# Side-chain swaps in a minibinder against diaminopimelate epimerase

The target is diaminopimelate epimerase from Streptococcus.

Target sequence: MKEKIYHPQLEHSAKNMGSGGLEVLSTPALVAFMENLAYEVLQENLPKGQSSVGTQISIEHLAASPIHQTIRIQINEWKKDGRKHIFTLQAYANQTLLATAQHTRYIVDVERFLGKLS

Starting binder sequence: HSLLFSDFPGRLRIDISFDPDNLRISALTVEADGDRREFTARFDERFDGRFGLAFLIAFAFYFFFRRS

The two are predicted to dock like this:
């Protein structure tokens, strides 16, 4: 099972991201951490010239955590369906479940994808 | 300004779908306290995809939870 420890900083708080007045971990920052883990895990096995982009996420953010609370994110399940890679993730503060998510990444050829952006 | 889920409204559910072929958001919904709202129409421009889905959530929260 793949997992990663994240150490949120003040710039990841709801207050600092402009999404609230409290020094708690914001939902956008938590999603960014989940995307980072899935990206890194997938990228380890991709040939040079390939990468992935996030194409879907369904997240339930169940509990707040103080901004300096260490966050553990884990991949509970990973399935491949053609170019799609579907991850099930959970985020924890100690033993408290903070969030669950299903996240899909889509494999892209870097040069082709960049050509679509121009 | 005070934005939003800072009082953490309890359970928050977010669903996003992005089409990497046409670079458009096909779904963006936020559900809090049983109230479900859709934001897809606010993203009628092409989205880079490399910014990540977290960016879309931050952007949606800015518009959805603004107080003025």
């Amino acid at each position: 099972m793949k997992e990663k420890i994240y150490h949120p900083q003040l710039e990841h708080s709801a207050k600092n991201m402009g999404s609230g007045g409290l020094e708690v971990l914001s939902t956008p920052a938590l999603v960014a951490f989940m995307e980072n883990l899935a990206y890194e895990v997938l990228q380890e096995n991709l040939p040079k010239g390939q990468s992935s982009v996030g194409t879907q996420i369904s997240i339930e953010h169940l509990a707040a955590s103080p901004i300096h609370q260490t966050i553990r994110i884990q991949i509970n399940e990973w399935k491949k369906d053609g170019r799609k890679h579907i991850f099930t993730l959970q985020a924890y503060a100690n033993q408290t479940l903070l969030a669950t998510a299903q996240h899909t990444r889509y494999i892209v050829d870097v040069e082709r994808f960049l050509g679509k952006l121009s | 300004h005070s934005l939003l889920f800072s009082d953490f409204p309890g359970r928050l559910r977010i669903d996003i779908s992005f089409d990497p072929d046409n670079l458009r958001i096909s779904a963006l919904t936020v559900e809090a306290d049983g109230d479900r709202r859709e934001f897809t129409a606010r993203f009628d421009e092409r989205f880079d995809g490399r910014f990540g889905l977290a960016f879309l959530i931050a952007f949606a929260f800015y518009f959805f939870f603004r107080r003025s």

All structures and outcomes here come from computational predictions assessed at the interface, and none is measured.

## 1. What does Arg13Thr + Phe18Glu do to the starting binder?

Result: Predicted affinity decreases sharply, and the candidate has no reliable pose. Both positions lie in the binder's first strand. In the baseline, Arg13 rests against target Glu60, while Phe18 packs on target Thr55 and forms a backbone hydrogen bond with it. Losing a positive charge beside an acid could hurt, as could replacing a packing ring with a carboxylate, but the effects cannot be separated.

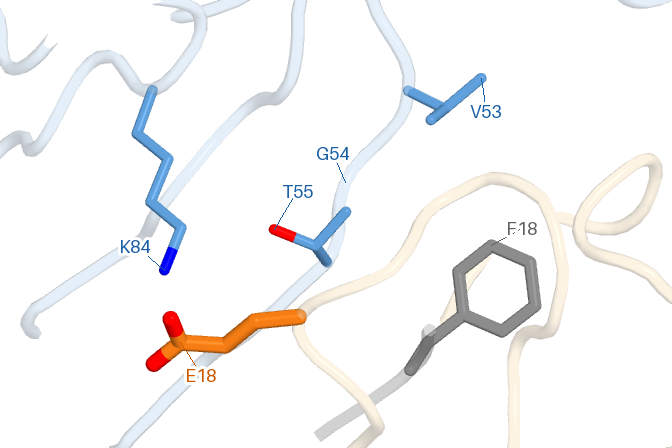
Phe18Glu laid onto the earlier pose near target Val53, Gly54, Thr55 and Lys84, with the old side chain gray, the new one orange and target residues blue. The close-ups each come from a single predicted structure, whose polar contacts are dashed; some don't hold up in repeat predictions, and the text doesn't count them.

## 2. How does the binder respond to Asp7Thr?

Result: The modelled interface deteriorates greatly. Binder Asp7, in a loop, only grazes target Leu22, and threonine makes no lasting contact. The pose shifts, however: binder Leu12 moves its backbone hydrogen bond from target His61 to Ile59, and binder Ile14 loses its own bond to Ile59. This suggests that the loop helps keep the adjoining strand in register.

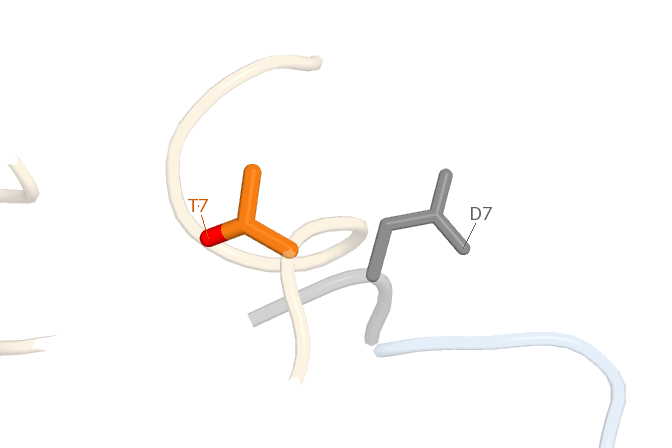
Asp7Thr, with the old binder laid onto the new pose and no target residue close enough to draw.

## 3. What happens with Ile14Val?

Result: The swap is predicted to destabilize the complex. Binder Ile14, in the first strand, packs against target Thr27 and Ile59. Valine keeps the backbone hydrogen bond to Ile59 but loses the packing, probably because it is a carbon shorter. The pose also shifts, bringing binder Phe61 against target Ser19.

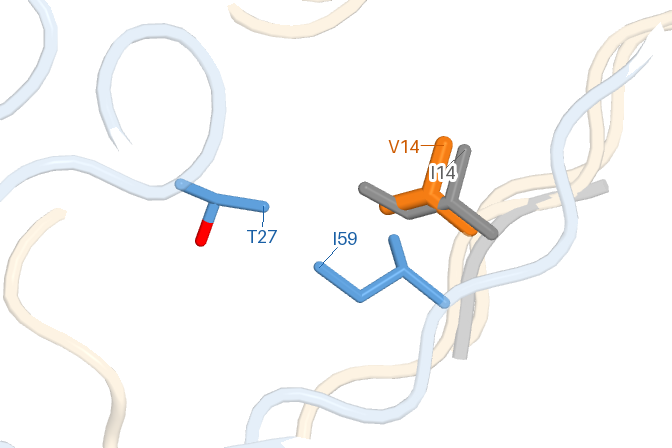
Ile14Val beside target Thr27 and Ile59.

## 4. What is the effect of Leu4Tyr?

Result: Predicted affinity decreases. Leu4, in the binder's opening loop, brushes target Gly18 and Ser19, whereas the larger tyrosine finds no stable partner. Elsewhere, binder Asp15 gains packing on target Ser58. These small changes do not clearly explain the decline.

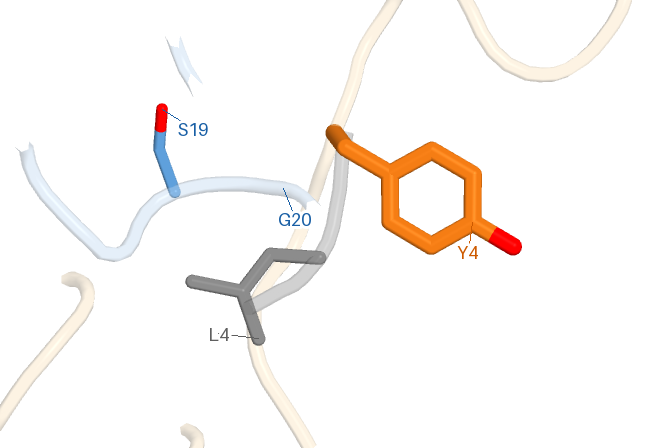
Leu4Tyr near target Ser19 and Gly20, with the old binder laid onto the new pose.

## 5. How does Leu23Glu fare?

Result: The modelled interface deteriorates severely, leaving no dependable pose. Leu23 sits in a binder loop and packs on target Phe113 and Lys116. Although glutamate could in principle pair with the lysine, it would also put a charge against an aromatic ring. The site appears to need nonpolar contact more.

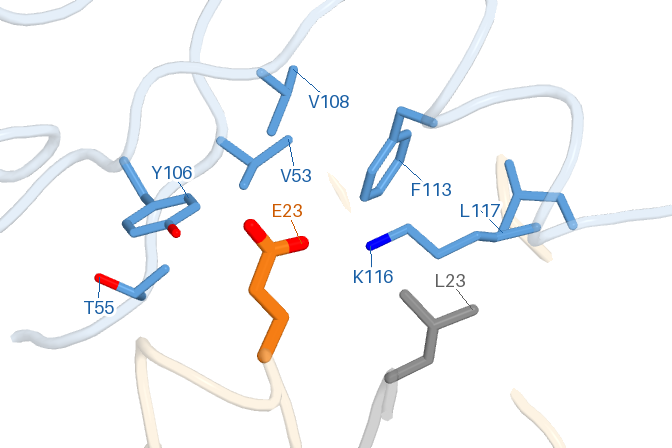
Leu23Glu laid onto the earlier pose, among target residues including Tyr106, Phe113, Lys116 and Leu117.

## 6. What comes of Ile14Val + Arg50Glu?

Result: The pair is predicted to destabilize the complex greatly, and the binder cannot be placed with confidence. In the baseline, strand residue Ile14 packs on target Thr27 and Ile59, and loop residue Arg50 lies against target Phe113 and Leu114. Ile14Val alone costs less, so Arg50Glu probably adds to the damage. Glutamate reverses the charge and offers a shorter chain to those nonpolar residues.

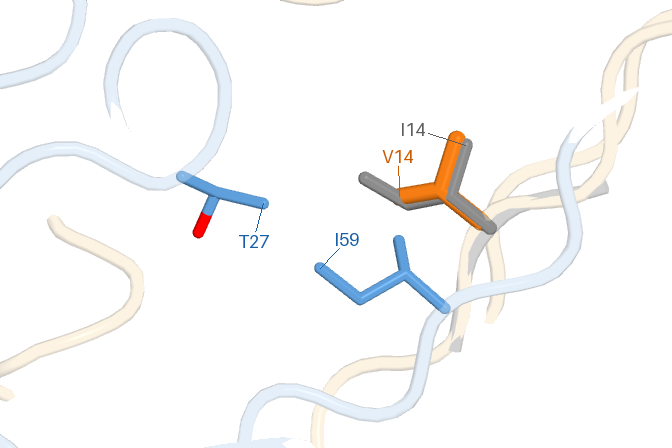
The Ile14Val swap of this pair, with target Thr27 and Ile59.

## 7. How does Leu3Met + Ser6Leu change the complex?

Result: Predicted affinity falls. Both swaps are in the binder's opening loop. Position 3 has no persistent target contact with either residue, and position 6 trades a glancing touch on target Ser19 for one on Ala14. Farther away, binder Asp21 loses its salt bridge to target Lys116, while Asp15 gains packing on target Ser58. Any cost seems indirect and cannot be assigned to either swap.

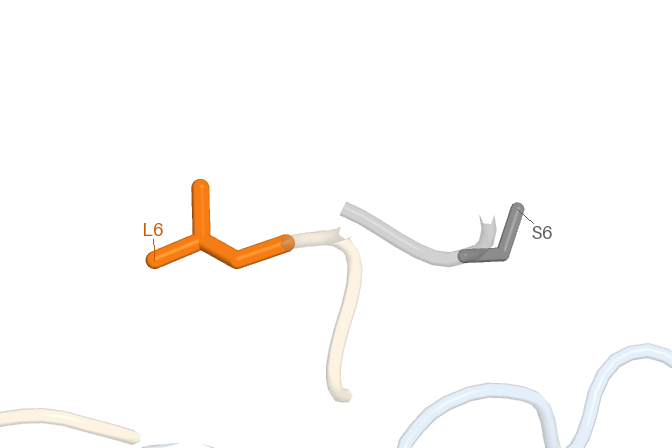
Ser6Leu, with the old binder laid onto the new pose and no target residue within drawing range.

## 8. What does Leu53Phe do?

Result: Predicted affinity increases greatly. Leu53, in the binder's second helix, packs on target Glu35, Gly54, Gln56 and Ile57, and its backbone hydrogen-bonds to Glu35. Phenylalanine keeps all of this and also reaches target Thr55. The broad ring probably fills the space between the target's helix and strand more completely, even though binder Ala54 loses its contacts with target Val31, Ala32 and Glu35. This candidate becomes the baseline.

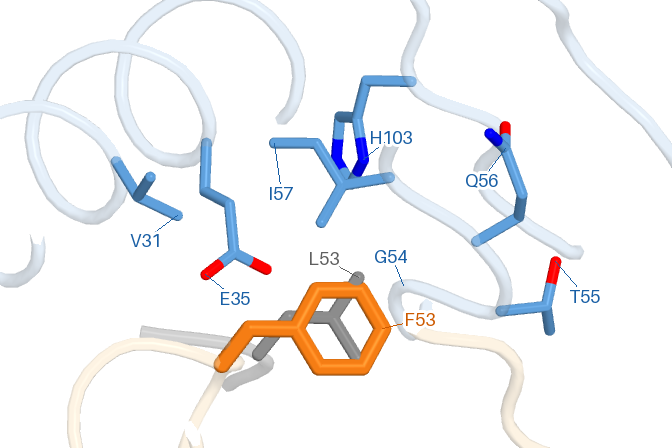
Leu53Phe among target Val31, Glu35, Gly54, Thr55, Gln56, Ile57 and His103.

## 9. What follows from Gly52Ser?

Result: The modelled interface deteriorates drastically, with no trustworthy pose. Binder Gly52 lies in the loop just before Phe53 and only skims target Glu35. Glycine takes little room and allows backbone angles that other residues resist. Serine may crowd this turn or distort it, displacing the neighbouring ring.

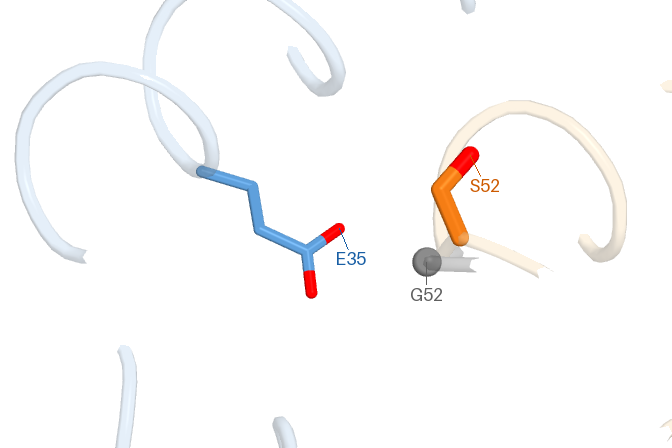
Gly52Ser beside target Glu35.

## 10. What is the outcome of Ser17Arg + Phe51Leu?

Result: Predicted affinity decreases steeply, and no convincing pose emerges. Binder Ser17, in the first strand, lightly touches target Thr55 and Gln56, while loop residue Phe51 has no regular contact with the target. Arginine might crowd the strand pairing, or leucine might support the binder's own fold less well. The contacts do not settle which matters.

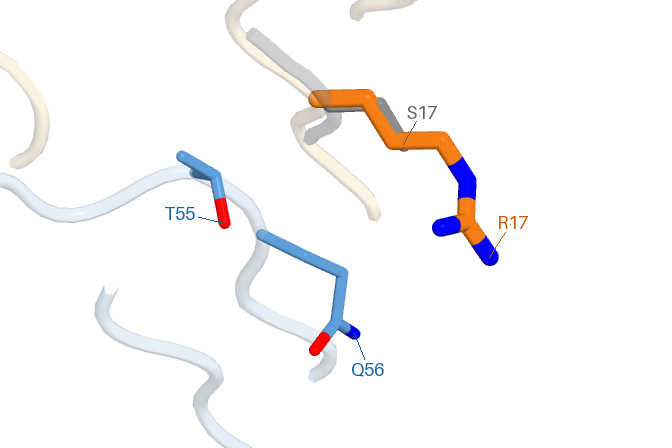
Ser17Arg next to target Thr55 and Gln56.

## 11. How does Ser2Pro + Ile57Thr compare with the baseline?

Result: Predicted affinity is essentially unchanged. Binder position 2, in the opening loop, stays clear of the target. In the binder's second helix, Ile57 packs on target Pro28 and Val31, while threonine, also branched but smaller and more polar, packs on Thr27 and Pro28. Binder Ala54 and Ala58 gain contact with target Ala32 and Pro28 respectively, and Arg50 loses target Phe113. Gains and losses seem to balance, and neither swap is kept.

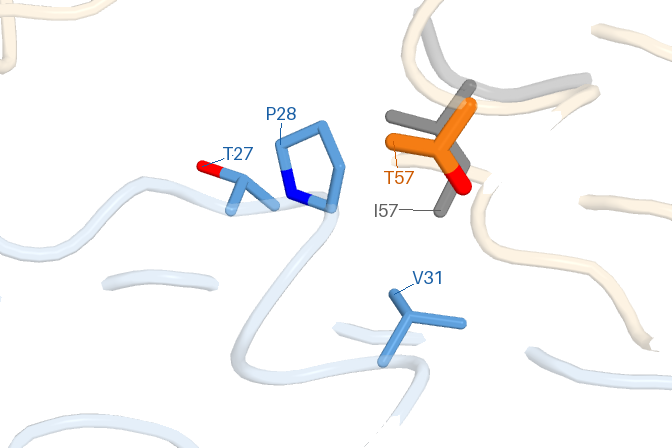
Ile57Thr with target Thr27, Pro28 and Val31.

## 12. What does Ile14Val + Phe61Leu bring?

Result: The modelled interface improves. Binder Val14 keeps the strand's backbone hydrogen bond to target Ile59 but gives up packing there. In the second helix, Leu61 retains the contact Phe61 had with target Ser19 and drops Thr27. Binder Phe53 now reaches target Val31, Arg50 meets Leu117, and Asp15 packs on Ser58. Meanwhile, binder Pro20 and Asp21 lose their bonds to target Lys116, and Pro20 leaves Thr55.

The smaller side chains may let the binder settle differently around Phe53. Ile14Val alone was unfavorable in the starting design, but the background has changed and Phe61Leu is untested alone, so the credit belongs to the pair. Both swaps enter the baseline.

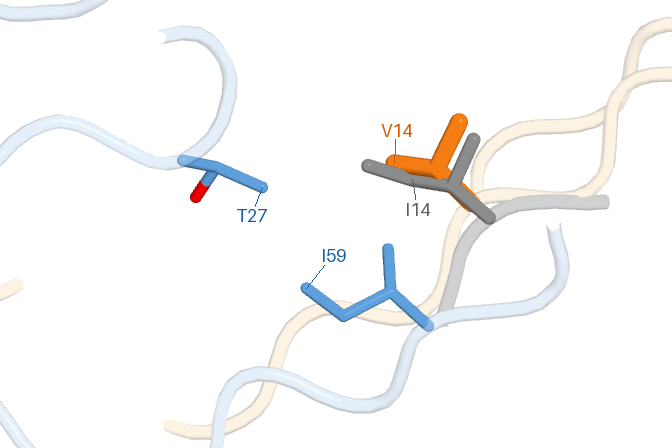
Ile14Val, one swap of this pair, against target Thr27 and Ile59.

## 13. What happens with Asp7Pro + Ser17Arg?

Result: This combination is predicted to destabilize the complex. In the binder's loop, Pro7 packs on target Leu22, which aspartate only grazed. In the strand, Arg17 touches target Thr55 and Gln56 as faintly as serine did. Binder Val14 gains packing on target Ile59, and Pro20 recovers Thr55 and Lys116, but Phe53 loses Val31 and Arg50 loses Leu117. The trade appears unfavorable.

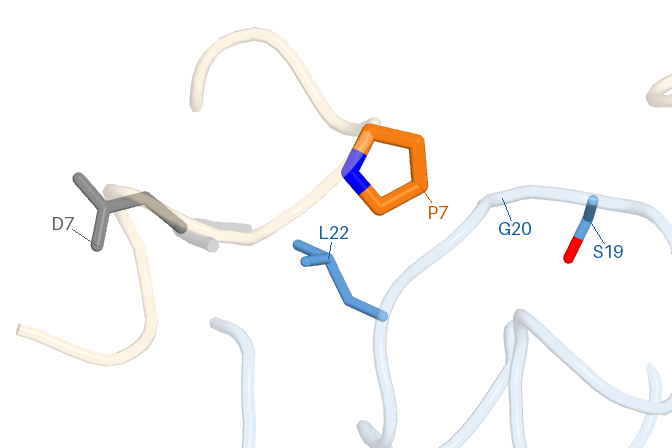
Asp7Pro near target Ser19, Gly20 and Leu22, with the old binder laid onto the new pose.

## 14. What does Asp7Pro do alone?

Result: Predicted affinity decreases, so Ser17Arg is not needed for a decline. Here the binder's proline makes no steady contact, and the light touch on target Leu22 is gone. Binder Val14 and Pro20 make the same gains as before, while Phe53 loses target Val31 and His103. Since threonine also fares poorly here, aspartate may help shape the loop in a way neither replacement can.

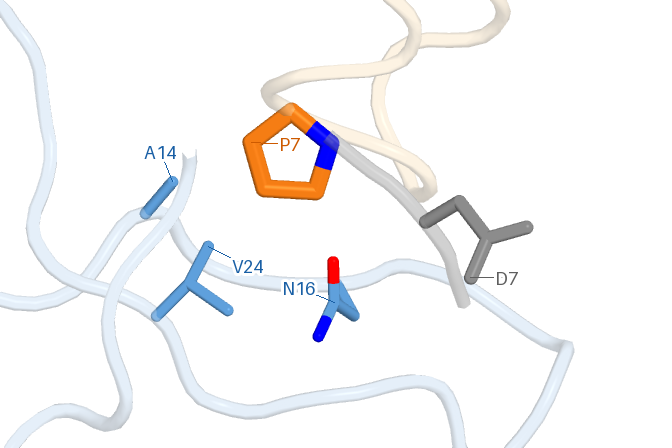
Asp7Pro near target Ala14, Asn16 and Val24, with the old binder laid onto the new pose.

## 15. How does Leu12Val affect the interface?

Result: The modelled interface deteriorates. Leu12, in the binder's first strand, packs on target Thr27 and forms a backbone hydrogen bond with His61. Valine preserves the bond but seems too short to reach Thr27. Binder Val14 and Pro20 again gain contacts, and Phe53 again loses target Val31.

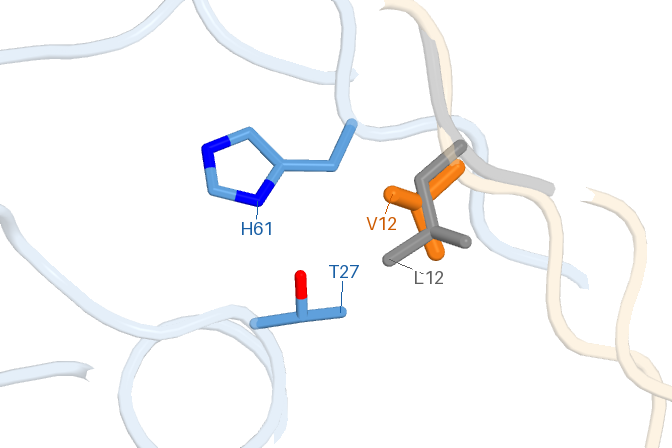
Leu12Val with target Thr27 and His61.

## 16. What is the effect of Ser6Ala?

Result: Predicted affinity drops. Binder Ser6, in the opening loop, just brushes target Leu22, and alanine has no lasting contact. The pose shifts: binder Phe5, Val14 and Pro20 gain packing on target Ala14, Ile59 and Thr55 respectively, while Arg50 loses Leu117 and Phe53 loses Val31. The serine hydroxyl may help organize the loop, though the target contacts cannot show this.

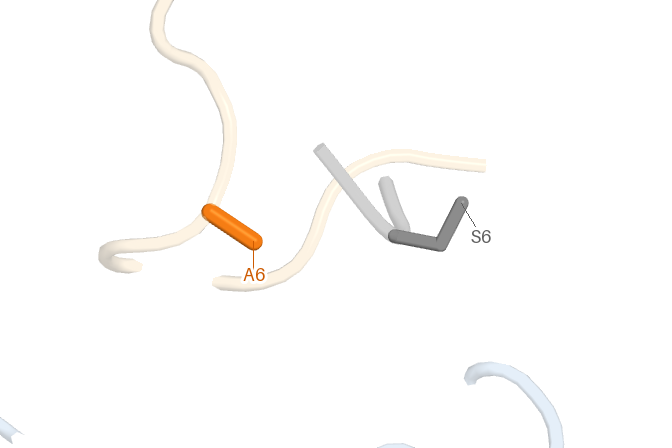
Ser6Ala, with the old binder laid onto the new pose and no target residue near enough to appear.

## 17. How does Arg11Phe + Phe53Ile fare?

Result: The pair is predicted to destabilize the complex strongly. Binder loop position 11 packs on target Leu62 with either side chain. In the helix, Ile53 keeps only target Glu35 and Gly54, losing Val31, Thr55, Gln56, Ile57 and His103. The missing ring is the likelier cause, although Arg11Phe may contribute.

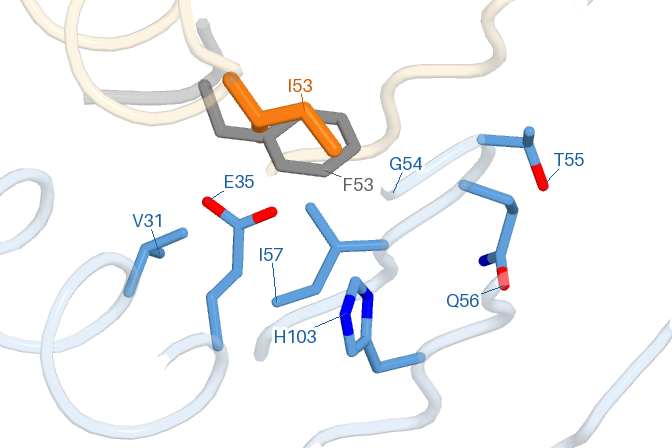
Phe53Ile among target Val31, Glu35, Gly54, Thr55, Gln56, Ile57 and His103.

## Which design comes out ahead?

Candidate 12 is the best overall, carrying Ile14Val + Leu53Phe + Phe61Leu. Its predicted affinity is far above that of the starting binder, and its interface is modelled with confidence.

Final binder sequence: HSLLFSDFPGRLRVDISFDPDNLRISALTVEADGDRREFTARFDERFDGRFGFAFLIAFALYFFFRRS

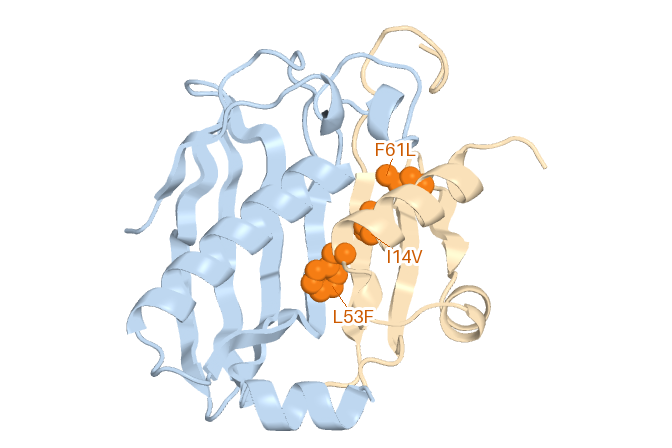
The whole final complex, with the target pale blue, the binder pale orange and the side chains that differ from the start shown as orange spheres.

## What does this target want from a binder?

The predictions favor a binder strand paired in register with the target's, with binder positions 12, 14, 16 and 18 hydrogen-bonded through the backbone to target His61, Ile59, Ile57 and Thr55. Along it, binder Leu12 reaches target Thr27, Ile16 and Phe18 add nonpolar packing, Arg13 pairs with target Glu60, and Asp15 hydrogen-bonds to target Ser58.

The clearest preference is for an aromatic ring at binder position 53, between target Val31, Glu35, His103 and the strand from Gly54 to Ile57. Several weaker candidates lose its contact with Val31 while gaining contacts elsewhere. Nonpolar Leu23 suits target Phe113, and the long chain of Arg50 suits target Leu117. The smaller Val14 and Leu61 are favored together alongside Phe53, and binder position 57 seems to tolerate threonine.

The predictions argue against acidic residues at binder position 23 and probably at 18 and 50, against shortening Leu12, and against replacing Gly52. They also favor leaving binder Leu4, Ser6 and Asp7 in place, since swaps there weaken the modelled complex even though these residues hardly meet the target.